Student: The target is a PemK/MazF family toxin from a type II toxin-antitoxin system of Betaproteobacteria. Its site is a helix with neighbouring strands and loops, and the binder is an antibody Fv, numbered sequentially along each chain.

Target: MYEAGSIVLIPFPFSDLSSSKRRPVLMLTTADARNDFIAMPLTSKPQPSPSLALTAGPLPEGGHLPLASWIKTDTAFSLSTTQVIKTLGRISEENRIYCVQQFCRYLRQGR

Starting design: VH: EVQLVQSGAEVKKPGASVKVSCKASGYTFTSGYIHWVRQAPGQGLEWMGRISPRNGRTNYAQKFQGRVTMTRDTSISTAYMELSRLRSDDTAVYYCARSPLFYWGQGTLVTVSS VL: QSVLTQPPSVSEAPRQRVTISCSGSSSNFENVLFHWYQQLPGKAPKLLIYYNDERAAGVSDRFSGSKSGTSASLAISGLQSEDEADYYCAALDPNGVGYVFGGGTKLTVL

Predicted complex (target, then binder):
């Protein structure tokens, strides 16, 4: 159901399902056998490198991004699909691969 | 090894349609987009559009909107590009390429002449 | 509208270095991802550089890519006769929908 490259909304703080605050994240992976996936956060505030800028509007695999956003490609964390409130859309496989490669480059540098 | 093998060259008259096939092997066909790019003789590369093999969703360059149709058959890992109402300036080599554009088919020459 | 401009041709002597430019026509190229392709006569394009500066598998380290603002550059060092080809830049739409190609640059090794 949830596919790699999906942008999904999670509660903020992201483990608190009763929270009315919601934050978009990019699913780098689909869910594993325990329903966990690796995610990167999105923000509407311009970000320095490493990041990927996305324009507002239709997403290439369906859905819509309401605000211009930046994927923080130096940050990754694990989430459960039980924390997903809704799916906004899905980015291209090209952009998902870019995000993965930027994170790997960042890790190799050790900063 | 990833391969994209295209159908053979075609000669068409103005007003006809052409359908070029692109058979993929060596990877999961539904894991990325198939793009179509053409190149007129002595000219540069021109992006025509793309299709998602997973769900059949397409995006076309505006120049080709209304004349191009991209389809796929996932049971045989094959993408298709059909261009209608052909004219002489559609004479070109037509390429399929896998997204990201890492692997390209060998190209299919379509000649449009009276 | 959205145009990538390359010089039509460049030439340089063997073992020297050449740079091929790719200039975006407007500020909407600030956030795009650039790729570079080599096309030998009669052949399909071959990926050299992707995501601005990543070298494709099997591509010699004589090839390098960079991006500055709305422009990209391909550098080729240690020029060899087999480097004679057409070179194309391409920009990836930030949302990943479509590509724009530059007009291509014919490289001659004198």
């Amino acid at each position: 159901m949830y596919e790699a490259g999906s942008i999904v909304l999670i509660p903020f703080p992201f483990s608190d399902l009763s929270s009315s605050k919601r934050r978009p994240v990019l699913m780098l992976t689909t869910a594993d056998a325990r329903n966990d996936f690796i995610a990167m956060p999105l923000t509407s505030k311009p970000q320095p490198s490493p990041s990927l800028a996305l324009t507002a509007g239709p997403l290439p695999e369906g859905g819509h991004l309401p605000l211009a956003s930046w994927i923080k490609t130096d940050t990754a964390f694990s989430l459960s699909t039980t924390q997903v409130i809704k799916t906004l859309g899905r980015i291209s496989e090209e952009n998902r691969i870019y995000c993965v490669q930027q994170f790997c480059r960042y890790l190799r540098q050790g900063r | 090894e990833v391969q994209l093998v295209q159908s053979g060259a075609e000669v068409k008259k103005p007003g006809a349609s052409v359908k070029v096939s692109c058979k993929a092997s060596g990877y999961t066909f539904t894991s990325g987009y198939i793009h179509w790019v053409r190149q007129a003789p002595g000219q540069g590369l021109e992006w025509m559009g793309r299709i998602s093999p997973r769900n059949g969703r397409t995006n076309y360059a505006q120049k080709f909107q209304g004349r191009v149709t991209m389809t796929r058959d996932t049971s045989i890992s094959t993408a298709y590009m059909e261009l209608s109402r052909l004219r002489s300036d559609d004479t070109a080599v037509y390429y399929c390429a896998r997204s990201p554009l890492f692997y390209w088919g060998q190209g299919t020459l379509v000649t449009v002449s009276s | 509208q959205s145009v990538l401009t390359q010089p039509p041709s460049v030439s340089e002597a063997p073992r020297q270095r050449v740079t091929i430019s790719c200039s975006g026509s407007s500020s909407n190229f600030e956030n795009v991802l650039f790729h570079w392709y080599q096309q030998l006569p009669g052949k399909a394009p071959k990926l050299l550089i992707y995501y601005n500066d990543e070298r494709a598998a099997g591509v010699s380290d004589r090839f390098s890519g960079s991006k500055s603002g709305t422009s990209a550059s391909l550098a080729i060092s240690g020029l060899q006769s087999e480097d004679e080809a057409d070179y194309y830049c391409a920009a990836l739409d930030p949302n990943g929908v479509g590509y724009v190609f530059g007009g291509g640059t014919k490289l001659t090794v004198l």

Tutor: Every structure and outcome here comes from computation, with nothing measured in an assay.

Student: The first round puts leucine in place of heavy-chain Ser99, glutamate in place of heavy-chain Pro100 and tyrosine in place of light-chain Leu92. What happens?

Tutor: Predicted affinity is about unchanged, so the start remains the running best. The binder shifts: heavy-chain position 99 loses its hydrogen bond to target Glu94, while the new tyrosine bonds to target Glu61. Gains and losses may cancel.

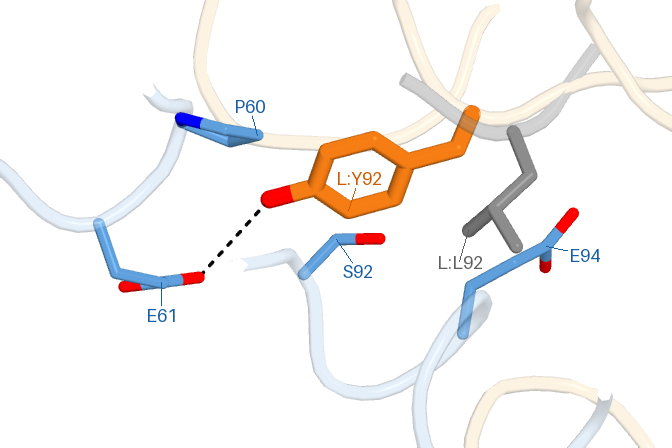
Tyrosine (orange) in place of light-chain Leu92 (gray), with target Glu61, Ser92 and Glu94 (blue), the old binder overlaid on the new pose. The close-ups each come from a single predicted structure, whose polar contacts are dashed; the text follows the consensus of the predictions, so the two can differ.

Student: What about alanine in place of heavy-chain Arg50 and aspartate in place of light-chain Glu54?

Tutor: They are predicted to impair binding severely. No reliable pose emerges to explain why, though the arginine normally bonds to target Pro60's backbone and the glutamate pairs with target Arg105.

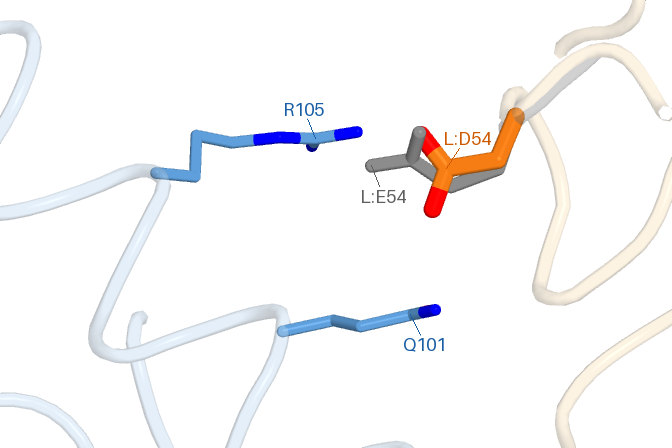
Aspartate in place of light-chain Glu54, overlaid on the earlier pose, with target Gln101 and Arg105.

Student: And in the light chain, arginine in place of Leu33 and aspartate in place of Asn95?

Tutor: Predicted affinity increases, giving a new running best. Arginine keeps leucine's contact with target Tyr98 and adds a hydrogen bond to target Asn95. That may outweigh the bonds to target Thr55 that the aspartate gives up.

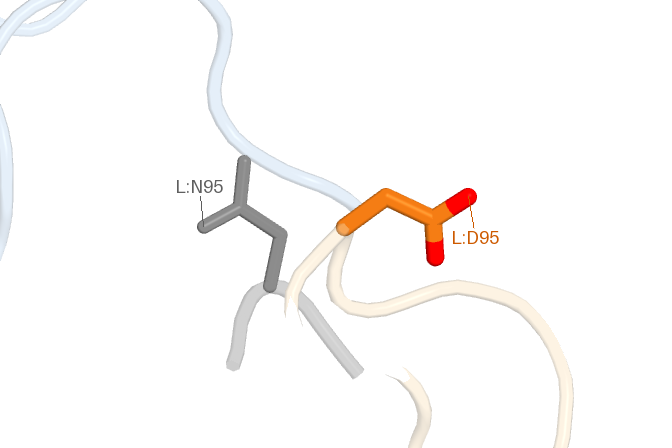
Aspartate in place of light-chain Asn95, the old binder overlaid on the new pose.

Student: Tyrosine in place of heavy-chain Gly32, with arginine in place of light-chain Asn31?

Tutor: These are expected to enhance affinity, and both carry forward. Tyrosine rests against target Ile97, plausibly covering hydrophobic surface that glycine cannot reach, while the arginine only grazes the target. Heavy-chain Arg57 also gains a salt bridge to target Glu61.

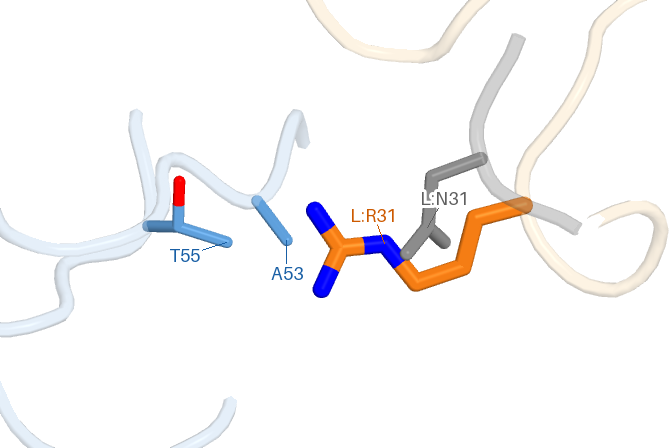
Arginine in place of light-chain Asn31, with target Ala53 and Thr55.

Student: How about isoleucine in place of heavy-chain Pro100 and histidine in place of light-chain Val97?

Tutor: That design is predicted to bind worse. Isoleucine adds contact with target Glu94, but histidine loses valine's contact with target Pro60, perhaps fitting poorly there. The running best stands.

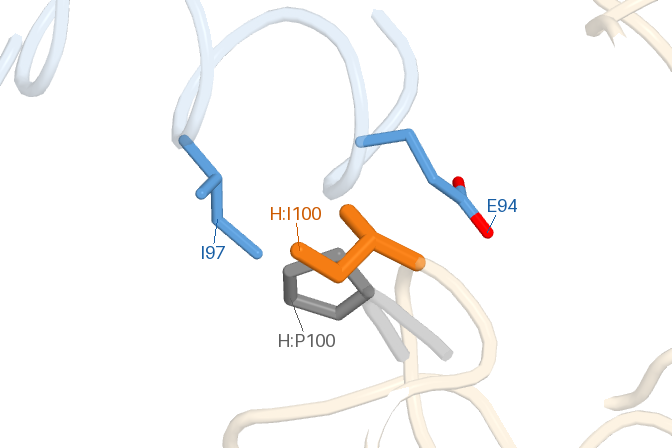
Isoleucine in place of heavy-chain Pro100, with target Glu94 and Ile97.

Student: In the light chain, leucine in place of Pro94 and alanine in place of Tyr99?

Tutor: Predicted affinity decreases sharply, and the binder's placement is uncertain. Alanine cannot supply tyrosine's hydrogen bond to target Glu94, and removing proline may loosen a loop whose backbone bonds to target Asn95.

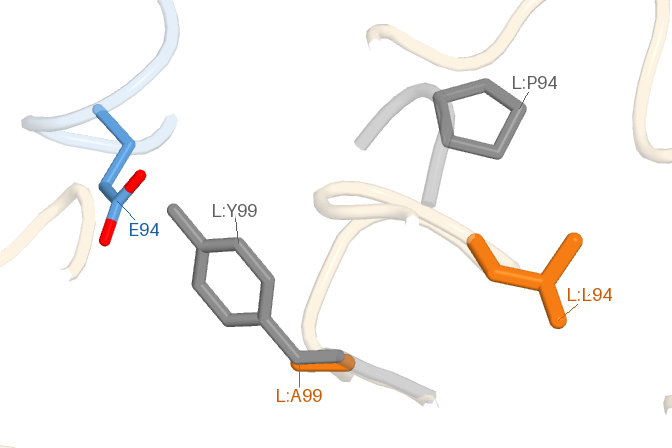
Leucine and alanine in place of light-chain Pro94 and Tyr99, overlaid on the earlier pose, with target Glu94.

Student: Tryptophan in place of heavy-chain Tyr33, tyrosine in place of heavy-chain Arg57 and arginine in place of light-chain Glu54?

Tutor: They are expected to reduce affinity greatly, leaving no dependable pose. Tryptophan may crowd the spot where tyrosine bonds to target Glu61. The other mutations remove salt-bridge partners of target Glu61 and Arg105, and the new arginine could repel the latter.

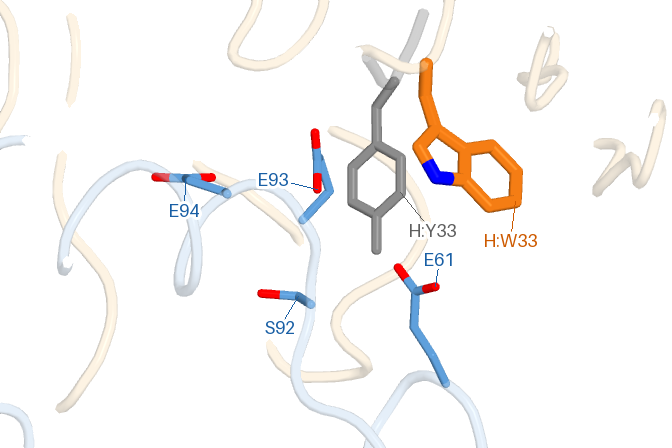
Tryptophan in place of heavy-chain Tyr33, with target Glu61, Ser92, Glu93 and Glu94.

Student: What of glycine in place of heavy-chain Tyr32, tyrosine in place of heavy-chain Arg57 and lysine in place of light-chain Arg31?

Tutor: This round is predicted to impair binding. Glycine gives up the packing against target Ile97, tyrosine loses the salt bridge to target Glu61, and lysine makes no lasting contact.

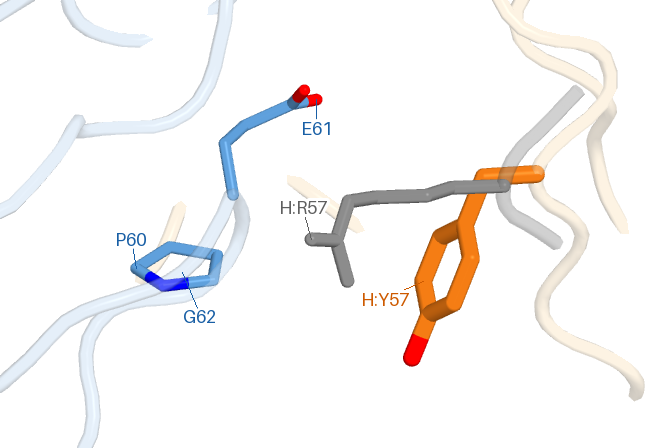
Tyrosine in place of heavy-chain Arg57, with target Pro60, Glu61 and Gly62.

Student: And phenylalanine in place of both heavy-chain Tyr33 and Arg57?

Tutor: The variant is predicted to bind far worse. Lacking a hydroxyl, ring 33 still touches target Glu61 but bonds neither to it nor to target Glu93's backbone. The arginine's salt bridge goes too, so either mutation could be responsible.

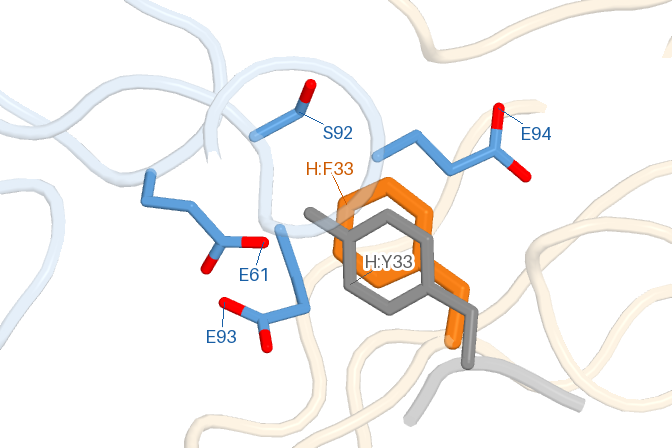
Phenylalanine in place of heavy-chain Tyr33, with target Glu61, Ser92, Glu93 and Glu94.

Student: Glutamine in place of heavy-chain Phe102, phenylalanine in place of light-chain Glu54 and threonine in place of light-chain Val97?

Tutor: Together they are predicted to improve binding, and they join the running best. Phenylalanine lies against target Gln101 and Arg105, suggesting that packing can replace a salt bridge here. Threonine, shaped like valine, keeps contact with target Pro60, while glutamine makes no stable contact. Light-chain Tyr51 gains hydrogen bonds to target Glu94, though heavy-chain Arg57 loses its salt bridge.

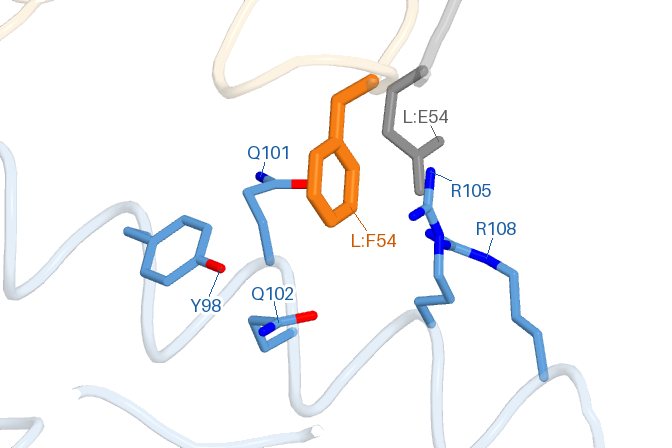
Phenylalanine in place of light-chain Glu54, with target Gln101, Gln102 and Arg105.

Student: Threonine in place of heavy-chain Ser31, with tyrosine in place of light-chain Arg33?

Tutor: Predicted affinity decreases steeply. Tyrosine keeps arginine's partners and threonine's backbone bonds to target Arg96, but the binder moves, and heavy-chain Tyr33 loses its packing against target Glu61 and Ser92. That displacement may be the cost.

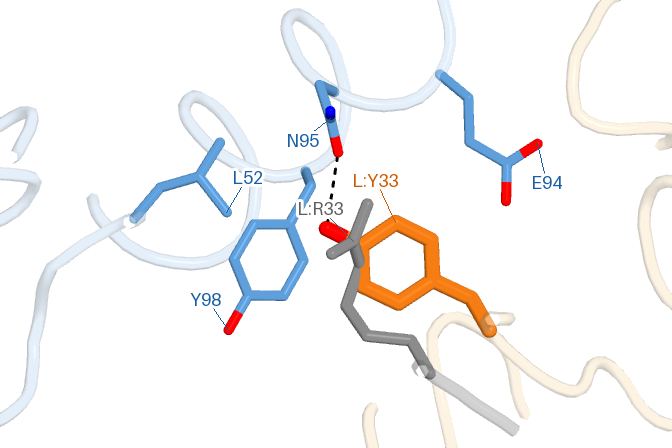
Tyrosine in place of light-chain Arg33, with target Glu94, Asn95 and Tyr98.

Student: What about threonine in place of heavy-chain Tyr32, proline in place of light-chain Asp53 and valine in place of light-chain Leu92?

Tutor: These mutations are expected to reduce affinity. Threonine touches target Glu93 instead of Ile97, proline forfeits the salt bridge and backbone hydrogen bond to target Arg105, and the shorter valine scarcely reaches target Glu94.

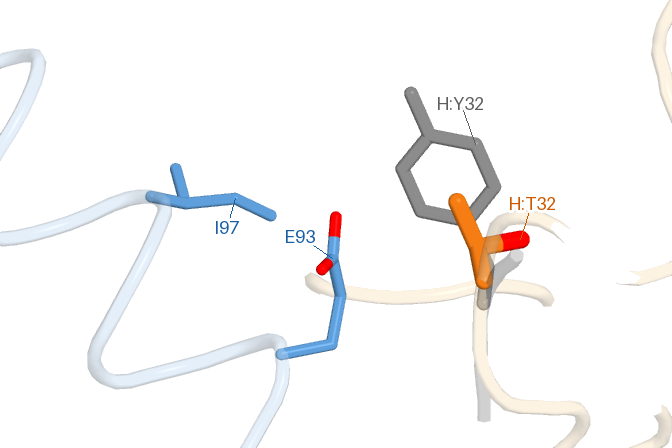
Threonine in place of heavy-chain Tyr32, with target Glu93 and Ile97.

Student: Serine in place of both light-chain Tyr50 and Gly98?

Tutor: This design is predicted to bind better and becomes the running best. Direct contacts don't explain it: framework position 50 loses a hydrogen bond to target Gln101, and the other serine has no steady target partner. The benefit may be indirect, as heavy-chain Ser99 and Pro100 regain contacts with target Glu94.

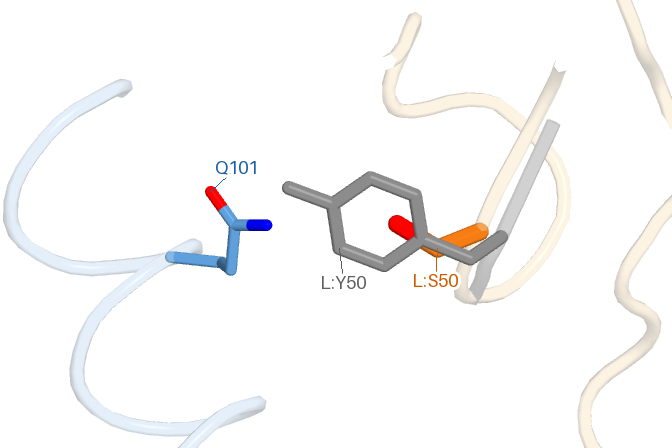
Serine in place of light-chain Tyr50, with target Gln101.

Student: Lysine in place of heavy-chain His35, aspartate in place of heavy-chain Arg54 and phenylalanine in place of light-chain Arg33?

Tutor: They are predicted to impair binding greatly. Lysine trades histidine's hydrogen bond to target Glu94 for a salt bridge to target Glu93. Aspartate pairs with target Arg90 but faces the like charge of target Glu3, arginine's former partner. Phenylalanine loses the hydrogen bond to target Tyr98.

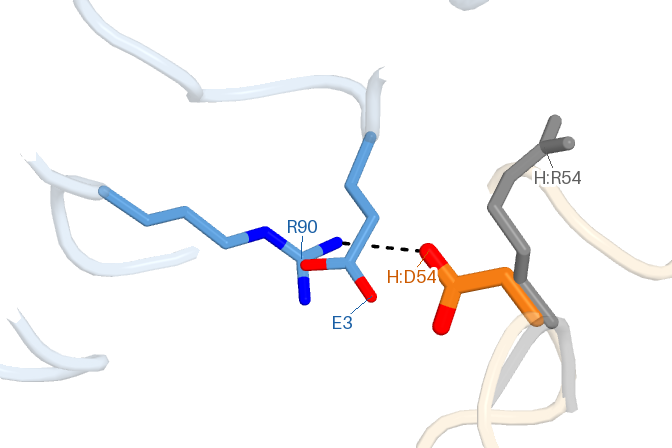
Aspartate in place of heavy-chain Arg54, with target Glu3 and Arg90, the old binder overlaid on the new pose.

Student: In the light chain, methionine in place of Arg31 and valine in place of Asp53?

Tutor: Predicted affinity decreases. Methionine loses only glancing contacts, so the likelier cause is valine, which surrenders the salt bridge and backbone bond to target Arg105.

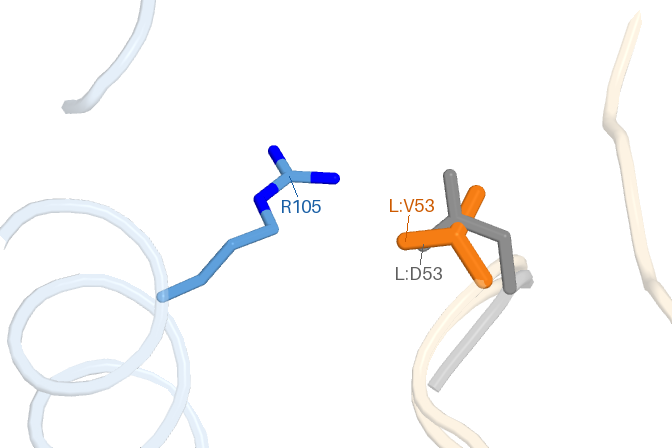
Valine in place of light-chain Asp53, with target Arg105.

Student: And phenylalanine in place of heavy-chain Ser99, isoleucine in place of light-chain Arg33 and lysine in place of light-chain Phe54?

Tutor: That variant is predicted to bind much worse, with no trustworthy pose. The mutations remove side chains that hydrogen-bond to target Glu94 and Tyr98, and lysine might repel target Arg105.

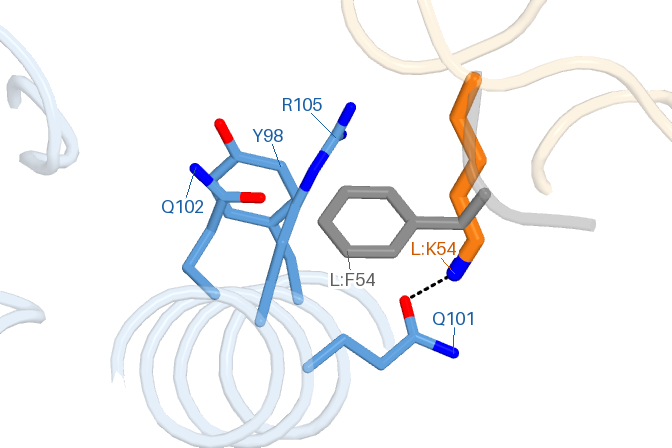
Lysine in place of light-chain Phe54, with target Gln101, Gln102 and Arg105.

Student: Which design is best overall?

Tutor: The one combining rounds three, four, ten and thirteen, which is predicted to bind far better than the start: VH: EVQLVQSGAEVKKPGASVKVSCKASGYTFTSYYIHWVRQAPGQGLEWMGRISPRNGRTNYAQKFQGRVTMTRDTSISTAYMELSRLRSDDTAVYYCARSPLQYWGQGTLVTVSS VL: QSVLTQPPSVSEAPRQRVTISCSGSSSNFERVRFHWYQQLPGKAPKLLISYNDFRAAGVSDRFSGSKSGTSASLAISGLQSEDEADYYCAALDPDGTSYVFGGGTKLTVL

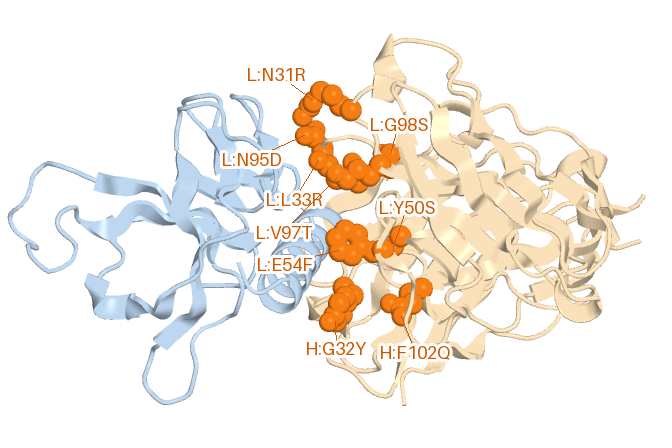
The final complex, target pale blue and binder pale orange, with side chains that differ from the start as orange spheres.

Student: What does this target want from a binder?

Tutor: The predictions favor hydrogen-bond donors around two target glutamates: heavy-chain Tyr33 and Arg50 at Glu61, and heavy-chain His35, heavy-chain Ser99 and light-chain Tyr99 at Glu94. Along the helix, they favor heavy-chain Tyr32's ring on target Ile97, light-chain Arg33's long polar side chain on target Tyr98, and acidic light-chain Asp53 with aromatic Phe54 at target Arg105. Compact valine or threonine at light-chain position 97 suits target Pro60.

They disfavor removing those donors or that acid, aromatic rings at light-chain position 33, and positive charge at light-chain position 54. Because the mutations come in groups, each single-position preference remains an inference.